Substitutions in a nanobody designed against retinol binding protein 2

The target was retinol binding protein 2, with the sequence: KEQNIFKHWHCCFIVFPPDIDFATRKIAAHLTQTKVIVQNGDKFETKTLSTFRNYEVNFTVGEEFEEFTKGLDNRTIQTLVTWDGDKLVAVQKGEKANRGWKQWIEGDLLHLDIYVEDKVCKQVFKKKP

The starting nanobody (numbered sequentially, like the target, without an antibody scheme) was: EVQLVESGGGLVQPGGSLRLSCAASGYTSALDLTGWYRQAPGKGREFVAAISGNGYIVYADSVKGRFTISRDNSKNTVYLQMNSLRAEDTAVYYCAARNLIFFFRTYWGQGTQVTVSS

Structure prediction before any mutation:
Amino acid sequence: KEQNIFKHWHCCFIVFPPDIDFATRKIAAHLTQTKVIVQNGDKFETKTLSTFRNYEVNFTVGEEFEEFTKGLDNRTIQTLVTWDGDKLVAVQKGEKANRGWKQWIEGDLLHLDIYVEDKVCKQVFKKKP
Amino acid sequence: EVQLVESGGGLVQPGGSLRLSCAASGYTSALDLTGWYRQAPGKGREFVAAISGNGYIVYADSVKGRFTISRDNSKNTVYLQMNSLRAEDTAVYYCAARNLIFFFRTYWGQGTQVTVSS
Repeated sequence: KEQNIFKHWHCCFIVFPPDIDFATRKIAAHLTQTKVIVQNGDKFETKTLSTFRNYEVNFTVGEEFEEFTKGLDNRTIQTLVTWDGDKLVAVQKGEKANRGWKQWIEGDLLHLDIYVEDKVCKQVFKKKP
Repeated sequence: EVQLVESGGGLVQPGGSLRLSCAASGYTSALDLTGWYRQAPGKGREFVAAISGNGYIVYADSVKGRFTISRDNSKNTVYLQMNSLRAEDTAVYYCAARNLIFFFRTYWGQGTQVTVSS
């Protein structure tokens, strides 16, 4: 049975990699981010809407796809998203090692960990009413 | 794929003024934050000022009231107006730009020398 799940999530917390300077952290505090996620079974249509730009990626869990990170670092990568328990886990193969992300829900919170090489950025989003 | 070119450095007497320019080219639509850093001989690189694409501005305490950062979006150029210059402002000034959604990459310019001497 397929269900369409449409949810808006507002970013309420970011933990930056430790080498990010204070000016970047201070200005990033004024960044607004909204995630829009439409789920139909294992198919996901995702948008990140922000103060500066939008980013879209659509995928089916278990199916590797080519992703162009337009407006981020502009890299062509091969992305595979799988389930690890209740978490979506992405491996992004390309120029940089250990690139990927994890997303999961705890109550009204959507957690997102983004990693590249030895750096991690943690974000938390709250469901919009 | 993003290139930053600084200009406007030079030799100036204490109390004088200089205006630095940072011209961005290439894939500039991904740049959310542009700022200035400086490095004096034998010291680490220190933050000076930054401006975001939507106009938020941050200054280091040591330059507040003397330096002004501004942006001309039509020219993809960020300026640093430096007034009331002091000997301790002597450094190589670097322009840096960063995407605020993908925090893992910073683009740097080549630097421009500012020398304040009596």

All structures and outcomes were predicted by computation, and none was measured experimentally.

(1) The first variant carried Tyr27→Arg/Leu33→Ala in CDR1. Tyr27 had rested against target Asn74, and Leu33 against the target's helical Thr24 and Ile27. The pair was flagged for a predicted loss of affinity, and the starting design remained the incumbent. No reliable pose emerged. Shortening Leu33 probably removed hydrophobic contact with the helix, although either substitution could have been responsible.

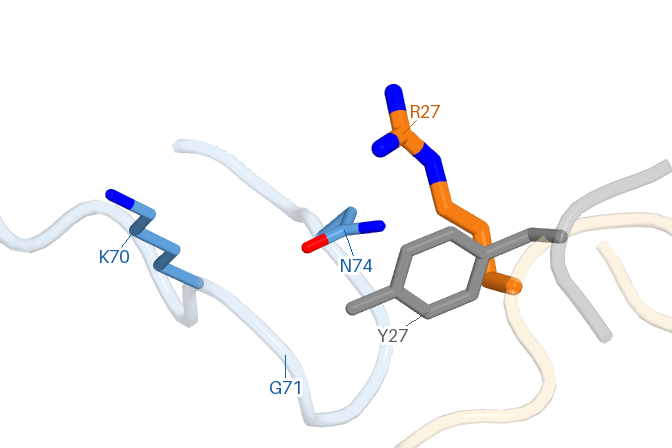
Tyr27→Arg near target Lys70, Gly71 and Asn74, with the old side chain in gray, the new one in orange and target residues in blue. Dashes in these pictures mark polar contacts in a single prediction; only those that persist from model to model count as bonds in the text.

(2) Arg98→Phe replaced a CDR3 residue that lay against target Thr24. Upon this substitution, the modelled complex formed less readily. The binder could not be placed with confidence, perhaps because a rigid, nonpolar ring suited the threonine hydroxyl less well than a flexible hydrogen-bond donor had.

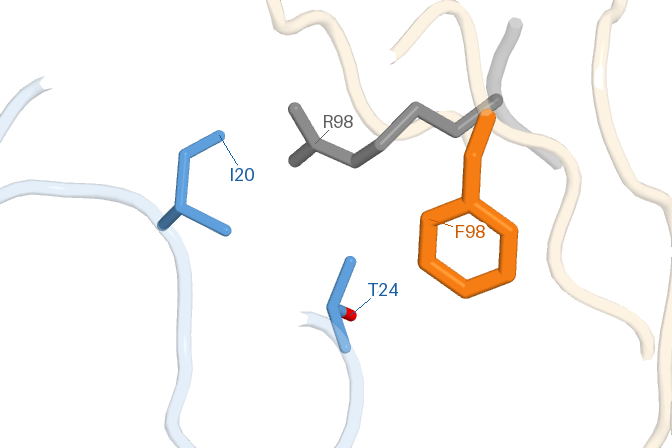
Arg98→Phe beside target Ile20 and Thr24.

(3) Phe102→Leu altered a CDR3 ring that contacted target Leu72, Asp73, Arg99 and Val116. Predicted affinity stood below that of the incumbent. With no dependable pose, the cause was uncertain, but leucine may have filled too little of the space in this arrangement of the loop.

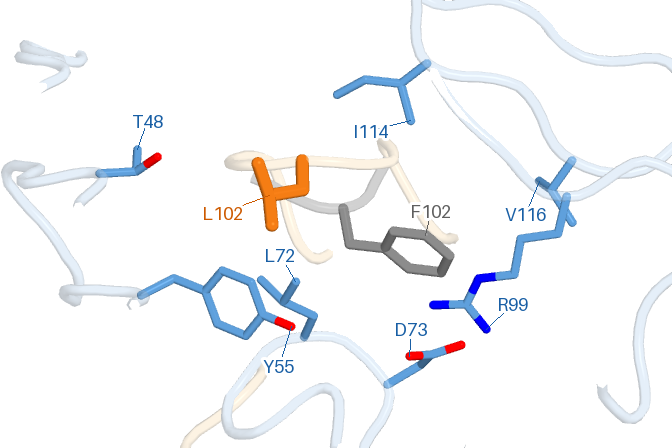
Phe102→Leu among target residues including Leu72, Asp73, Arg99 and Val116.

(4) Asp32→Tyr changed a CDR1 residue that touched target Phe52 and formed a salt bridge with target Arg53. Judged against the incumbent, it conferred diminished binding in the model. The pose was unresolved. Tyrosine lacks a negative charge, so loss of the salt bridge was a likely cause.

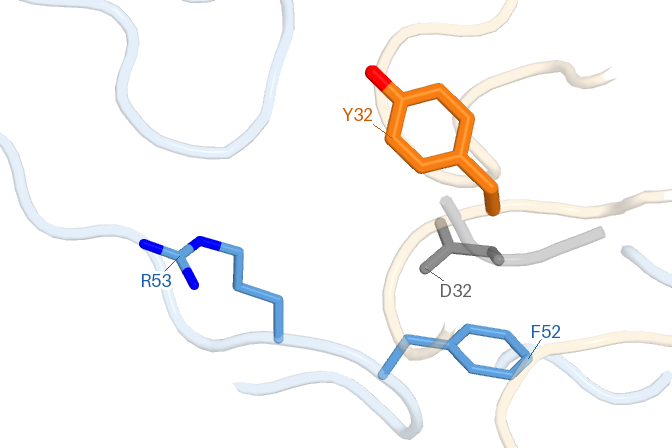
Asp32→Tyr beside target Phe52 and Arg53.

(5) Arg98→Val put a small, branched residue in place of the arginine contacting target Thr24. In terms of predicted binding, this was a step backward. Again no trustworthy pose was found. Since small and large hydrophobic residues had both fared poorly, arginine's reach or polarity seemed to matter.

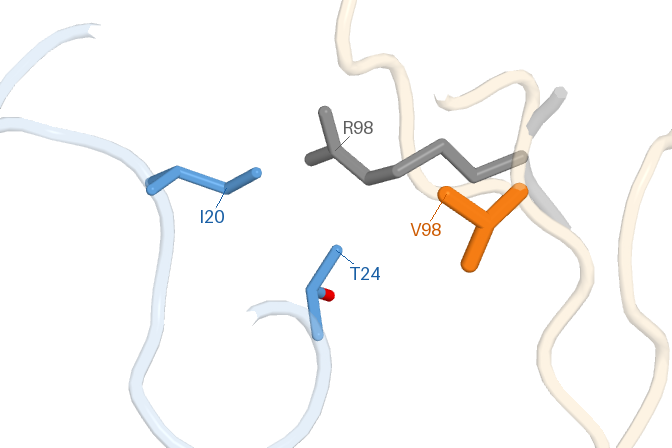
Arg98→Val beside target Ile20 and Thr24.

(6) Asp32→Gln/Arg98→Ser placed neutral polar residues at the binder positions that met target Phe52 and Arg53, and target Thr24, respectively. The variant was expected to lose affinity. Its placement was uncertain and the two effects could not be separated, but the result suggested that polarity alone could not replace both charged side chains.

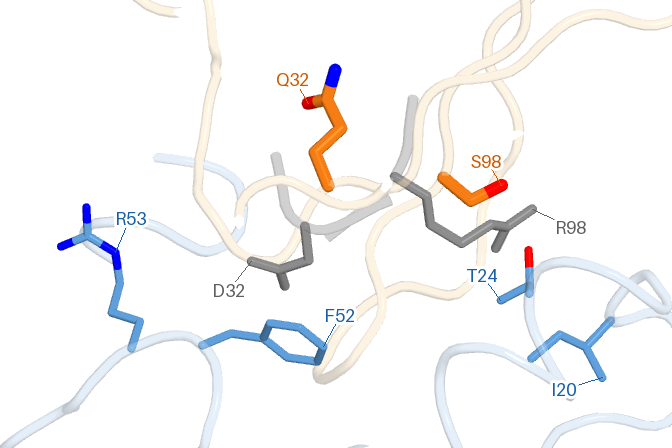
Asp32→Gln/Arg98→Ser with target Ile20, Thr24, Phe52 and Arg53.

(7) Asn99→Arg replaced a CDR3 residue that hydrogen-bonded to the backbone of target Gly71. The prediction flagged a possible loss of affinity, leaving the starting design in place. No credible pose was obtained. A positive charge may have been unwelcome so near target Arg53.

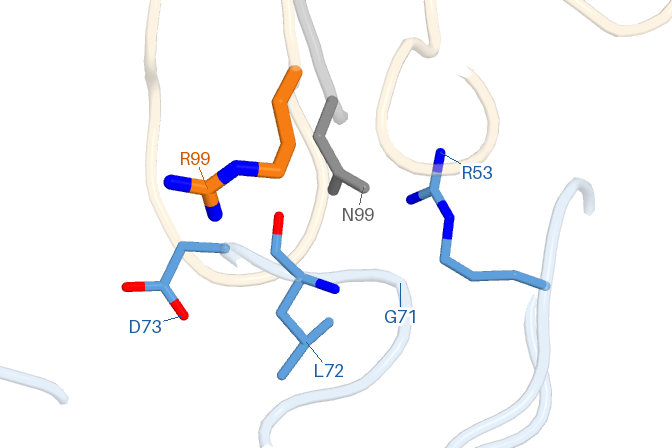
Asn99→Arg near target Arg53, Gly71, Leu72 and Asp73.

(8) Ile101→Pro changed a CDR3 residue lying against target Arg53 and Leu72. The modelled complex formed about as readily as before, and the incumbent was retained. Proline contacted target Gln33 instead, while binder Ser29 lost its backbone hydrogen bond to target Arg53. The position apparently tolerated a compact nonpolar residue without profiting from it.

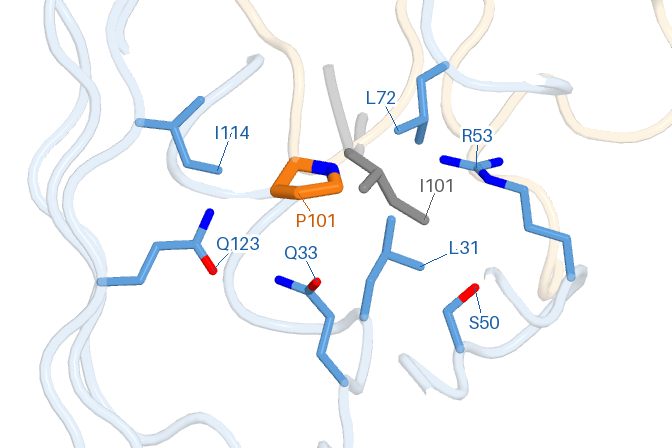
Ile101→Pro among target residues including Gln33, Arg53 and Leu72.

(9) Ile101→Phe introduced an aromatic ring at the same site beside target Arg53 and Leu72. Predicted affinity stood above that of the incumbent, which this variant replaced. The ring reached target Leu31, Gln33, Ser50, Phe52 and Arg53, and binder Phe103 gained contacts with target Ile114, Tyr115 and Lys119. The larger side chain probably filled space that isoleucine and proline had left empty.

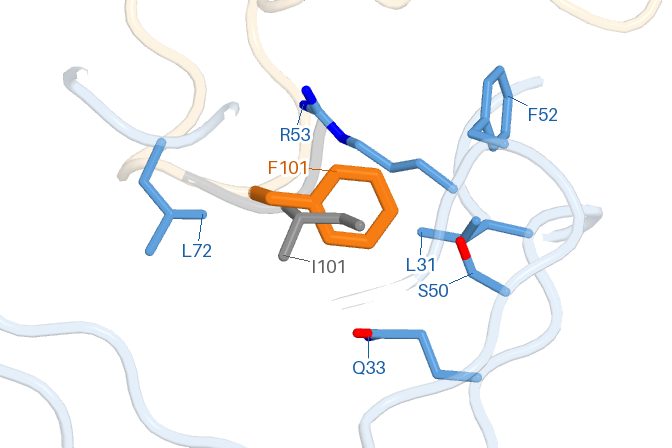
Ile101→Phe with target Leu31, Gln33, Ser50, Phe52, Arg53 and Leu72.

(10) Ser52→Thr/Phe101→Asn altered a CDR2 serine touching target Phe52, together with the ring lying between target Leu31, Gln33, Ser50, Phe52 and Arg53. Judged against the incumbent, the pair conferred greatly diminished binding in the model. No confident placement remained. A small amide would fill the ring's partly hydrophobic site poorly, though the added methyl group at binder position 52 may also have contributed.

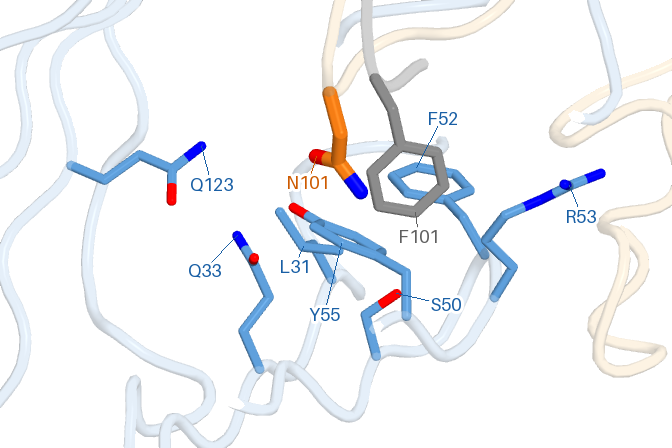
Phe101→Asn among target residues including Leu31, Gln33, Phe52 and Arg53.

(11) Asn99→Phe/Phe102→Pro changed two CDR3 residues. Asn99 had hydrogen-bonded to the backbone of target Gly71 and Leu72, and Phe102 had contacted target Leu72, Asp73, Arg99 and Val116. In terms of predicted binding, the pair was an improvement and was carried forward. The pose shifted, bringing Phe99 against target Arg53 and Leu72, and Pro102 against target Thr48, Tyr55 and Leu72. In CDR1, Ser29 traded a hydrogen bond to target Arg53 for one to the target's Gly71 backbone, and Tyr27 left target Asn74. New nonpolar packing and a stiffer loop may have outweighed the lost contacts, but neither substitution was examined alone.

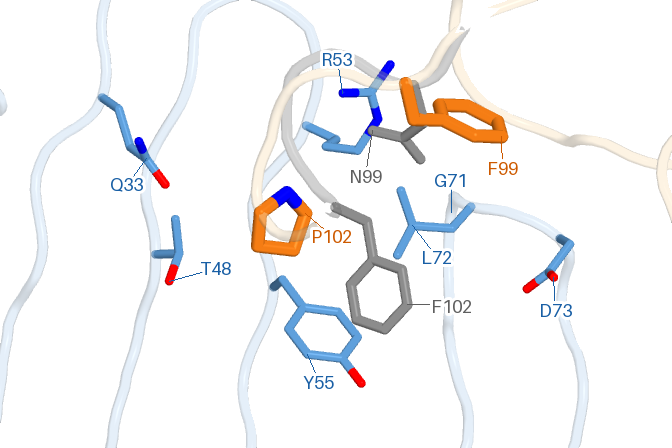
Asn99→Phe/Phe102→Pro near target Thr48, Arg53, Tyr55 and Leu72, with the old binder laid onto the new pose.

(12) Asp32→Phe/Val58→Trp enlarged two binder residues. Asp32 had touched target Leu31 and paired with target Arg53, while Val58 in CDR2 had met the target helix at Phe22, Ala23, Lys26 and Ile27. The variant was expected to lose much of the incumbent's affinity. Phe32 contacted target Leu31 and Phe52 without a salt bridge, and Trp58, despite its size, retained only target Lys26 and Ile27. Binder Glu1 also lost a salt bridge to target Arg75, and Ser29 its bond to target Gly71. Lost charge pairing and a poorer fit to the helix were both plausible causes.

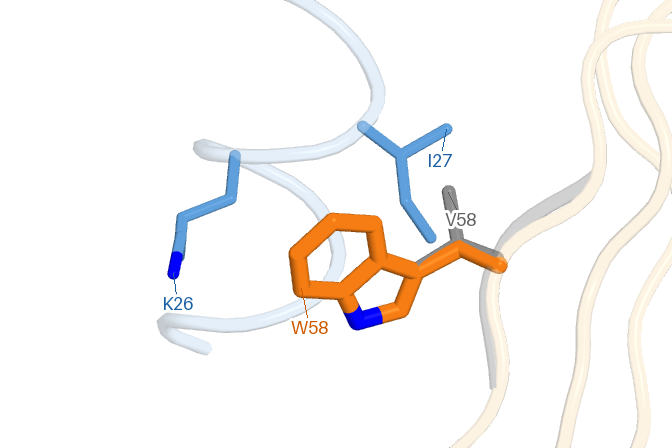
Val58→Trp beside target Lys26 and Ile27, with the old binder laid onto the new pose.

(13) Leu31→Ala shortened a CDR1 residue that only grazed target Phe52 and Arg53. It was flagged for a predicted gain in affinity, and the variant became the incumbent. Alanine made equally little contact, so the effect was presumably indirect. Binder Gly26 gained a backbone hydrogen bond to target Asn74, and binder Leu100 gained one to target Gln123 along with packing against target Phe16. Meanwhile, binder Glu1 and Ser29 lost their contacts with target Arg75 and Gly71, respectively. Removing bulk may have let the loops settle differently.

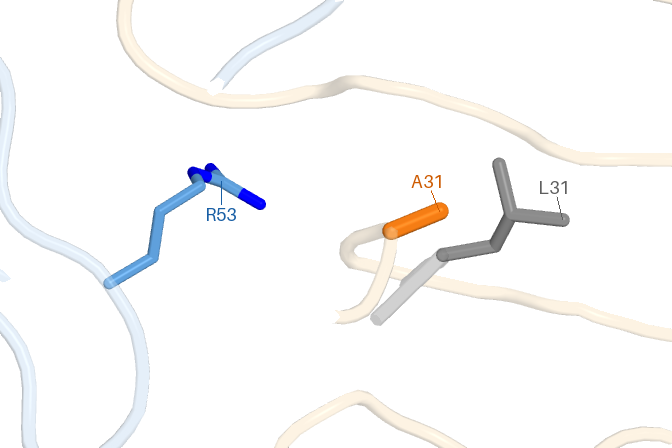
Leu31→Ala near target Arg53.

(14) Tyr56→Arg/Phe104→Met replaced two aromatic residues. Tyr56 in CDR2 had covered target Lys26, Ile27 and His30, and Phe104 in CDR3 had contacted target Phe16, Pro17, Ile20 and Cys121. Upon these substitutions, the modelled complex formed far less readily, and the incumbent stayed. Arg56 kept only target His30, whereas Met104 kept all of the ring's partners. Binder Leu100 lost its bond to target Gln123, and binder Phe101 its contact with target Cys11. Reduced helix coverage and a positive charge near target Lys26 offered one explanation, although methionine may also have packed less snugly.

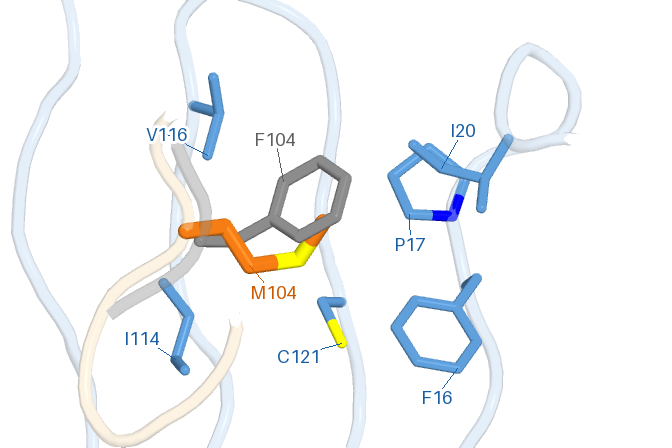
Phe104→Met among target residues including Phe16, Pro17, Ile20 and Cys121.

(15) Asp32→Val/Phe103→Asn changed the aspartate that met target Leu31 and Arg53, and the CDR3 ring that lay against target Tyr55, Thr69 and Leu72. Predicted affinity stood far below that of the incumbent, which was kept. Val32 scarcely reached target Phe52, and binder Ala30 lost its backbone hydrogen bond to target Arg53. Asn103 hydrogen-bonded to target Arg75 and Gln92, and binder Phe101 gained some packing, but these evidently did not offset the combined loss of the salt bridge and the ring.

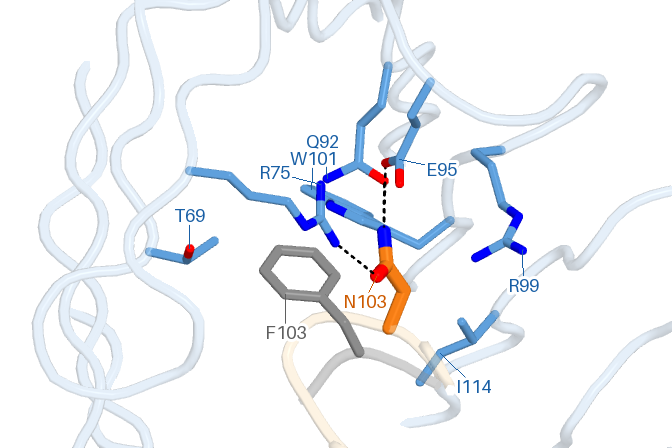
Phe103→Asn among target residues including Thr69, Arg75 and Gln92.

The best design overall was variant 13, which carried Leu31→Ala/Asn99→Phe/Ile101→Phe/Phe102→Pro. It had a confidently modelled interface and was predicted to bind far better than the starting design. Its sequence was: EVQLVESGGGLVQPGGSLRLSCAASGYTSAADLTGWYRQAPGKGREFVAAISGNGYIVYADSVKGRFTISRDNSKNTVYLQMNSLRAEDTAVYYCAARFLFPFFRTYWGQGTQVTVSS

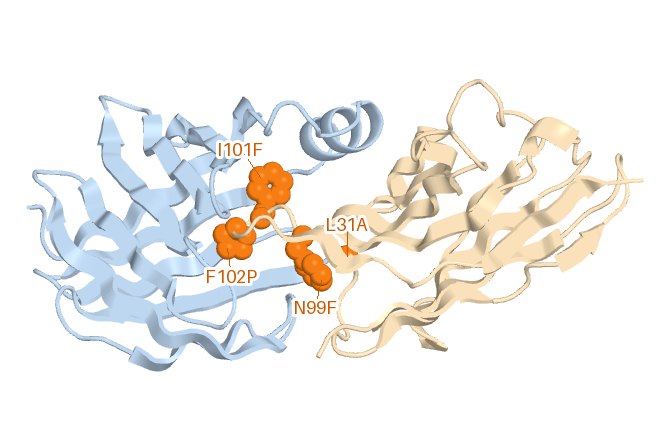
The whole final complex, with the target in pale blue, the binder in pale orange and the side chains that differ from the start as orange spheres.

For this target, the predictions favored a largely hydrophobic CDR3 spanning binder positions 99 to 104. The clearest preference was for an aromatic ring at 101, which finally lay against target Cys11, Ile14, Leu31, Gln33 and Gln123. Phe99 and Pro102 were favored as a pair around target Leu72. Leu100 and Phe104 covered target Phe16, and Phe103 met target Tyr55. In CDR1, a small residue was preferred at the peripheral position 31.

Two charged binder residues accompanied this packing, and every variant lacking either ranked lower. Asp32 paired with target Arg53, while Arg98 in the final model formed a salt bridge with target Asp21 and a hydrogen bond with target Thr24. Binder Leu33, Tyr56 and Val58 supplied nonpolar surface against the target helix around Ile27.

The predictions argued against neutralizing binder position 32 or 98, and against arginine at 99 or leucine at 102 in the starting loop. On the weaker evidence of paired substitutions, they also disfavored small polar residues at 101 and 103, alanine at 33, arginine at 56 and tryptophan at 58.